Researcher: The target is a bacterial winged helix DNA-binding domain-containing protein: MTKSEAPAPFAYDGLDRVIHEKARLGVMTSLAGKPKGLGFADLKRLCGLTDGNLSRHLQVLEEAGFVRIDKSFAGKRPVTTCFLTDKGRESFLDYLAILEQVVRDAAAASKRSLSDLSVKPA

The starting binder is: SSEEVGKEHLEGLGYLIKRNPEARSKVRSFLRAVGEVVPAAAEQARDFFEALTAREIDADKAYAAFERMLAKIPDPEMRSFLRIHVAGQDASQ

Modeller: Every structure and binding outcome here is computed, not measured.

Researcher: How does the binder variant N20L/M78F fare? Loop residue N20 grazes target R89 and L93, and M78 in helix 5 rests on target F10.

Modeller: It comes out about level in the prediction, so the start remains the template. L20 lies against R89 and F78 adds target V103, without evident benefit.

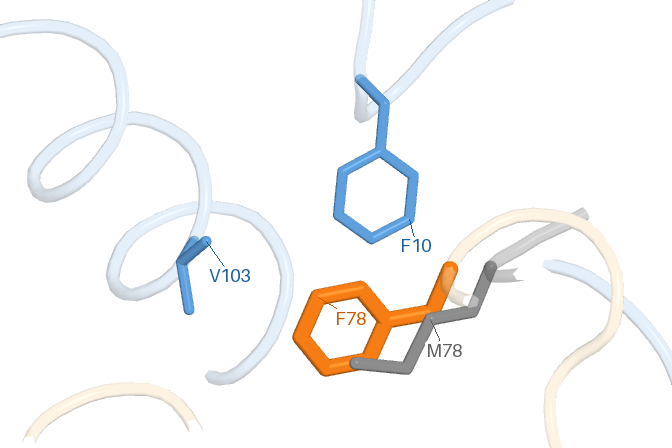
M78F beside target F10 and V103, with the old side chain gray, the new one orange and target residues blue. These views use one predicted model apiece and draw its polar contacts as dashes; the text counts only contacts that most of the models share.

Researcher: And A33L/F81I? A33 in helix 2 meets target R104, while F81 in helix 5 sits among target F10, L99, V102 and V103.

Modeller: It is far less likely to bind, by the model. No reliable pose emerges, and either substitution could be responsible.

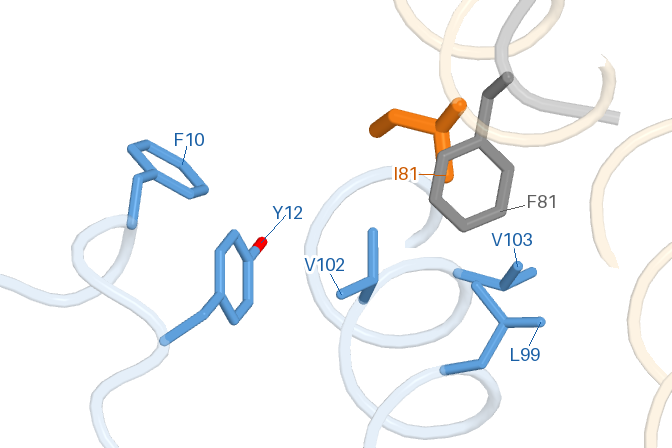
F81I with target F10, L99, V102 and V103.

Researcher: What about A33H/F81I, at the same sites?

Modeller: This also falls far behind in the prediction, with its placement uncertain. Suspicion falls on the shared F81I, though both variants also enlarge residue 33.

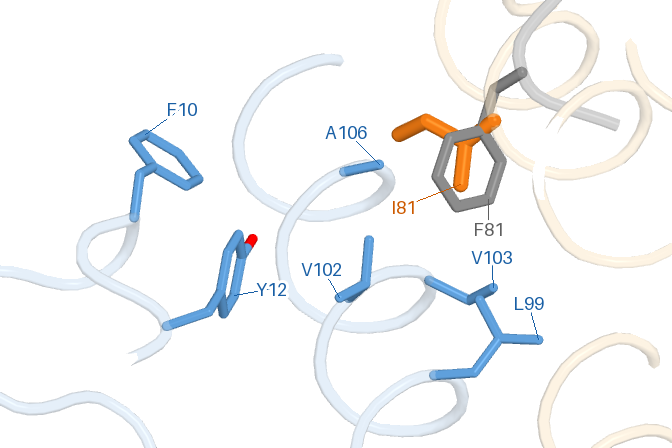
F81I with target F10, L99, V103 and A106.

Researcher: And F81V alone, in that hydrophobic patch?

Modeller: The model puts it far behind, again without a dependable pose. Changing F81 is thus enough, probably because a short, branched side chain cannot fill the ring's space.

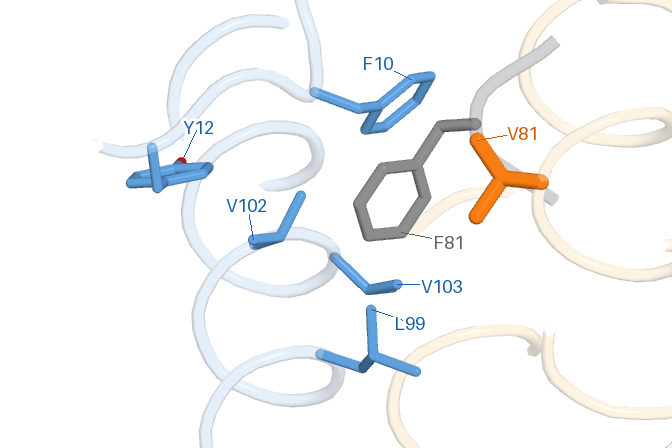
F81V with target F10, L99, V102 and V103.

Researcher: What does G88P/D90E do? Both loop residues brush target K22.

Modeller: Predicted binding hardly changes. P88 settles against K22, while E90 only skims K22 and target G48, suggesting a tolerant loop.

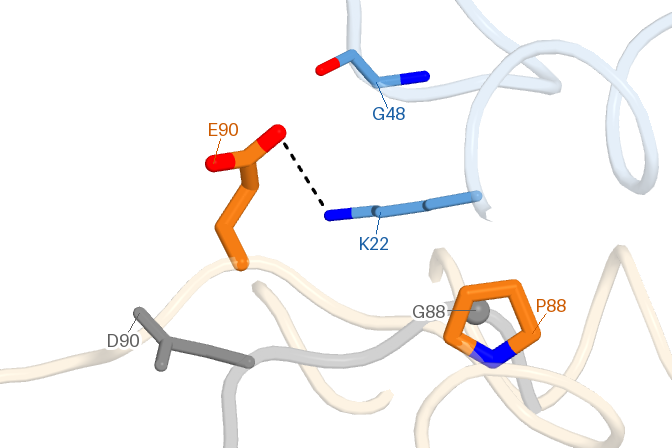
G88P/D90E near target K22 and G48.

Researcher: And H85Y/Q89M? H85 in helix 5 contacts target Y12, Y95 and L99, hydrogen-bonding to Y95. Loop residue Q89 grazes target K22.

Modeller: Binding becomes far less likely, by the model, and no trustworthy pose forms. Tyrosine may be too large to keep histidine's fit and hydrogen bond, but Q89M could contribute.

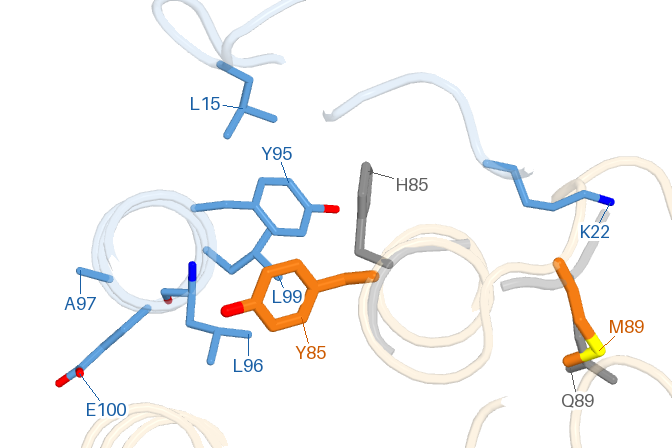
H85Y/Q89M laid onto the template's pose, near target K22, Y95 and L99.

Researcher: What about E8N? E8 in helix 1 leans on target L46.

Modeller: It comes out ahead in the prediction and becomes the template. N8 also leans on L46, so the contacts don't explain the gain. A shorter, neutral side chain may suit this spot.

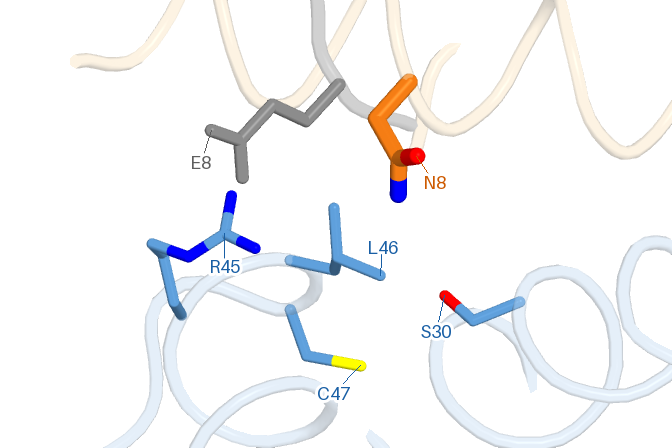
E8N beside target R45, L46 and C47.

Researcher: And Y15Q/F30Y? Y15 in helix 1 covers target G33, and F30 in helix 2 meets target L99, E100 and V103.

Modeller: The model finds little difference, and the template stays. Q15 still covers G33, Y30 loses V103, and binder S29 loses its hydrogen bond to target E100. Those losses seem tolerable or offset.

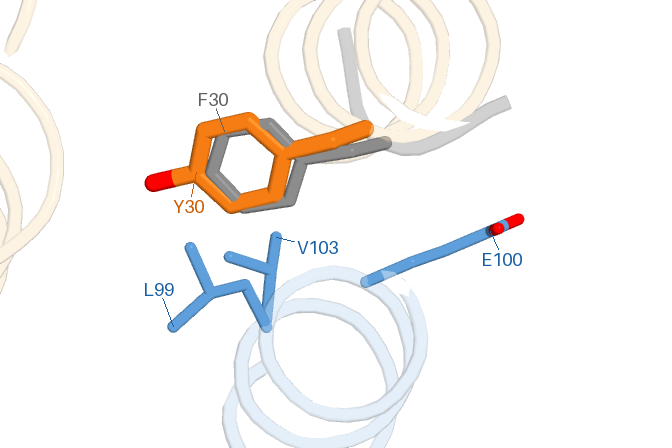
F30Y with target L99, E100 and V103.

Researcher: How about F30W/D90L, replacing that same phenylalanine and the aspartate near target K22?

Modeller: This pair falls behind in the prediction. W30 misses target V103, L90 remains marginal, and binder H9 loses target L25. Tyrosine also missed V103 with no net cost, so tryptophan's bulk or the lost loop charge seems a likelier cause.

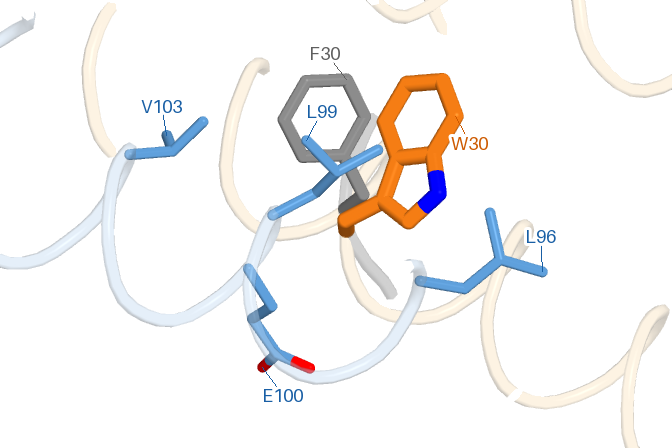
F30W with target L96, L99, E100 and V103.

Researcher: And K26R/V27E in helix 2? K26 lies along target L93 and L96, and V27 just reaches L96.

Modeller: It is less likely to bind, by the model. R26 trades both leucines for target A97 and E27 stays at L96's edge, although binder H85 gains a backbone hydrogen bond to target Y95. Lost packing or a charge beside leucine could be the cost.

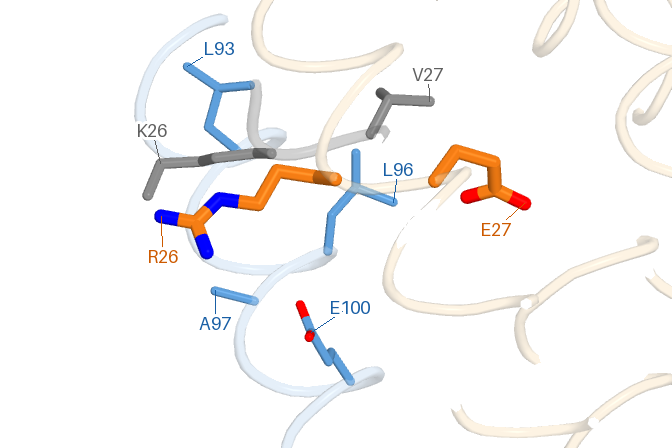
K26R/V27E near target L93, L96 and A97.

Researcher: What about G12A/N20D? G12 in helix 1 scarcely meets target T29, and N20 skims target R89 and L93.

Modeller: The prediction puts it ahead, and both substitutions join the template. A12 presses on T29, and D20 forms a salt bridge with R89, as does binder E22. Binder Y15 also reaches target K34, and A33 target E100. A gap-filling, helix-favoring methyl and a complementary charge could each help.

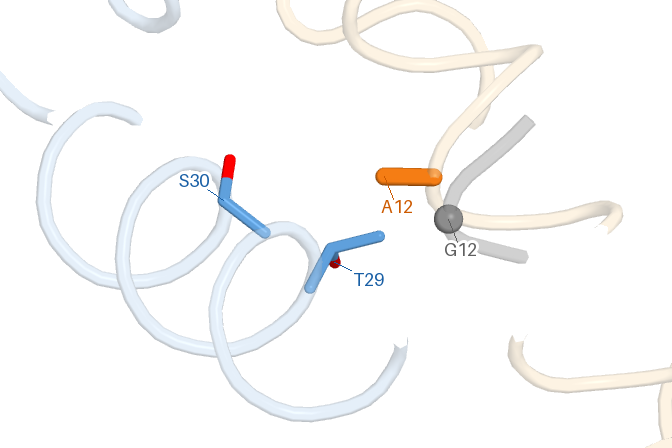
G12A beside target T29 and S30.

Researcher: And L16F/S29R? L16 in helix 1 touches target A32 and F92, while S29 in helix 2 hydrogen-bonds to target E100.

Modeller: This variant is more likely to bind, by the model, and becomes the template. F16 adds target L93, and R29 lies against E100 in a salt bridge. Binder K26 gains target A97 and V27 settles onto target L96, while binder A33 loses E100. Fuller hydrophobic packing, charge pairing or both may explain it.

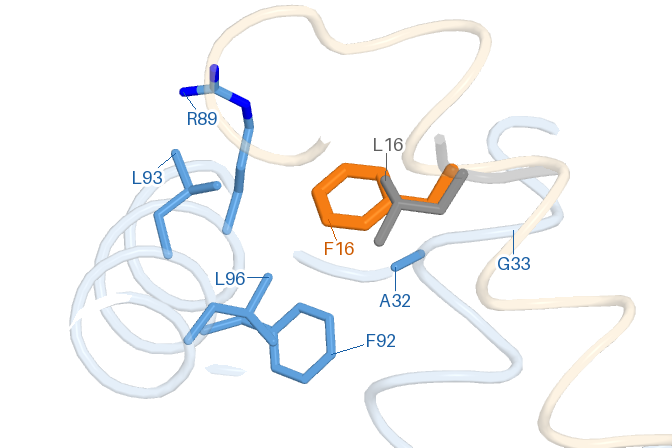
L16F among target A32, F92 and L93.

Researcher: What does F16E/R19F do? F16 contacts target A32, F92 and L93. R19, also in helix 1, hydrogen-bonds to A32's backbone and rests on target P35.

Modeller: It lands far behind in the prediction. E16 loses L93, and F19 finds no lasting contact. A carboxylate in a hydrophobic patch is probably costly, as may be losing arginine's hydrogen bond.

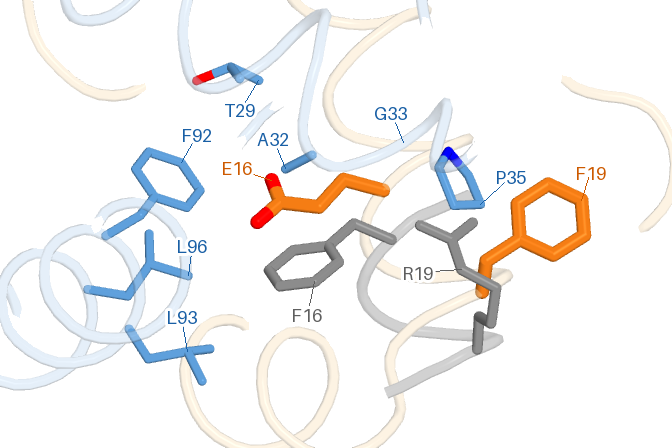
F16E/R19F near target A32, P35, F92 and L93.

Researcher: And N8E/K26R? In this template N8 touches target L46 and hydrogen-bonds to its backbone, while K26 spans target L93, L96 and A97.

Modeller: By the model, binding is less likely. E8 loses the hydrogen bond. R26 gains one to L93's backbone and a salt bridge with target D94, but leaves L96, as it did before. Either loss might outweigh those gains.

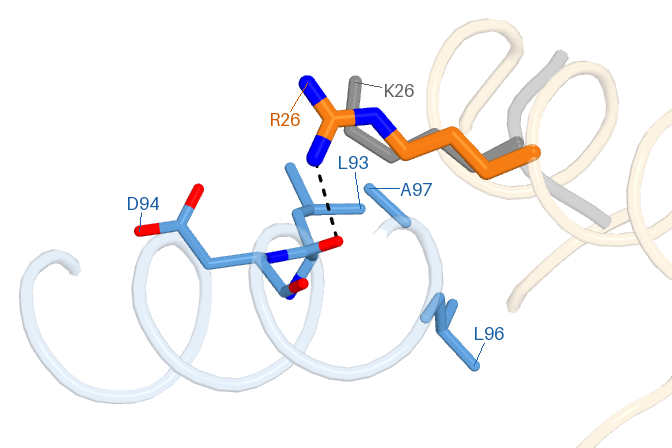
K26R with target L93, D94, L96 and A97.

Researcher: How about H9L/A23F? H9 in helix 1 meets target L25 and T29, and A23 in helix 2 brushes target L93 and L96.

Modeller: It trails the template in the prediction. L9 swaps L25 for target G26, binder L13 gains T29, and F23 covers target F92, L93 and L96. However, binder F16, K26 and V27 lose target L93, A97 and L96 respectively. The new ring may crowd its neighbors, though H9L could also matter.

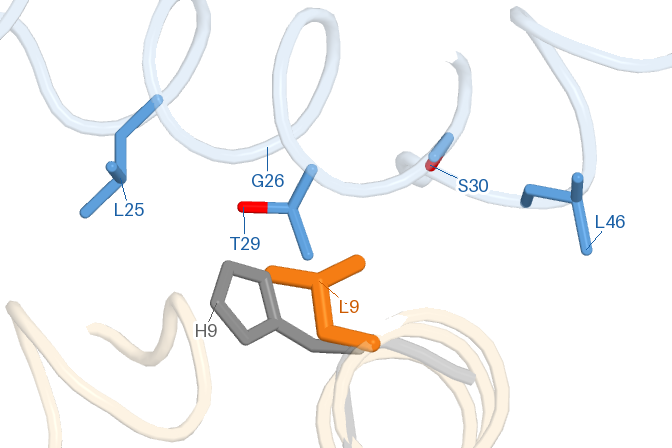
H9L near target L25, G26 and T29.

Researcher: And N8E/A40D? N8 bonds to target L46's backbone, while A40 in helix 3 has no consistent target contact.

Modeller: It comes out behind in the prediction. E8 touches L46 without the hydrogen bond, and D40 stays off the interface. Glutamate's side chain cannot donate that bond, which fits the other results at position 8, but an indirect effect of A40D remains possible.

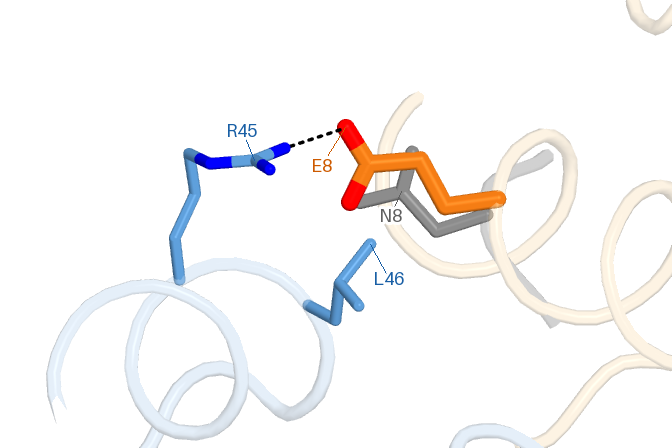
N8E beside target R45 and L46.

Researcher: Which design is best overall?

Modeller: The template carrying E8N/G12A/L16F/N20D/S29R, which comes out far ahead of the start in the prediction and has a confidently modelled interface: SSEEVGKNHLEALGYFIKRDPEARSKVRRFLRAVGEVVPAAAEQARDFFEALTAREIDADKAYAAFERMLAKIPDPEMRSFLRIHVAGQDASQ

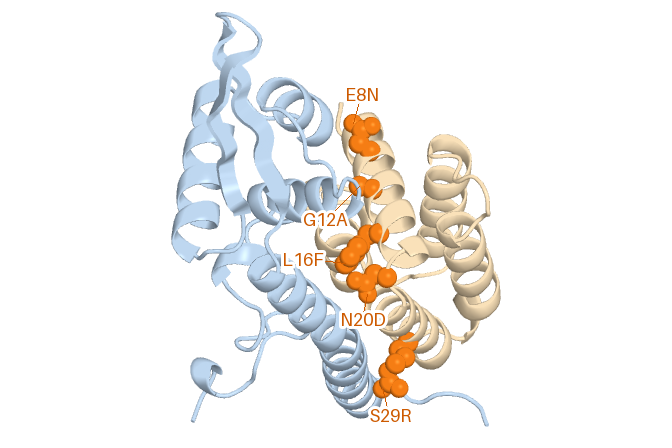
The final complex, with the target pale blue, the binder pale orange and side chains differing from the start as orange spheres.

Researcher: What does this target want from a binder?

Modeller: The predictions favor hydrophobic cover along the target's helical face from F92 to V103, supplied by binder F16, F30 and F81, with the clearest evidence for F81. They also favor H85 against target Y95, lysine at 26 along target L96, and a small alanine at 12 against target T29.

Around that core, they favor hydrogen-bond donors at binder 8 and 19 for the target's backbone, and complementary charges: binder D20 and E22 for target R89, R29 for target E100, and E36 for target R104. Most of these preferences rest on paired substitutions or contacts alone.

They disfavor a small branched residue at 81 and glutamate at 8. Less certainly, they argue against acids at 16 or 27, arginine at 26, and larger rings at 23 or 85. At 30, tyrosine appears tolerated while tryptophan is doubtful. Added contacts seem of little help when they displace existing ones.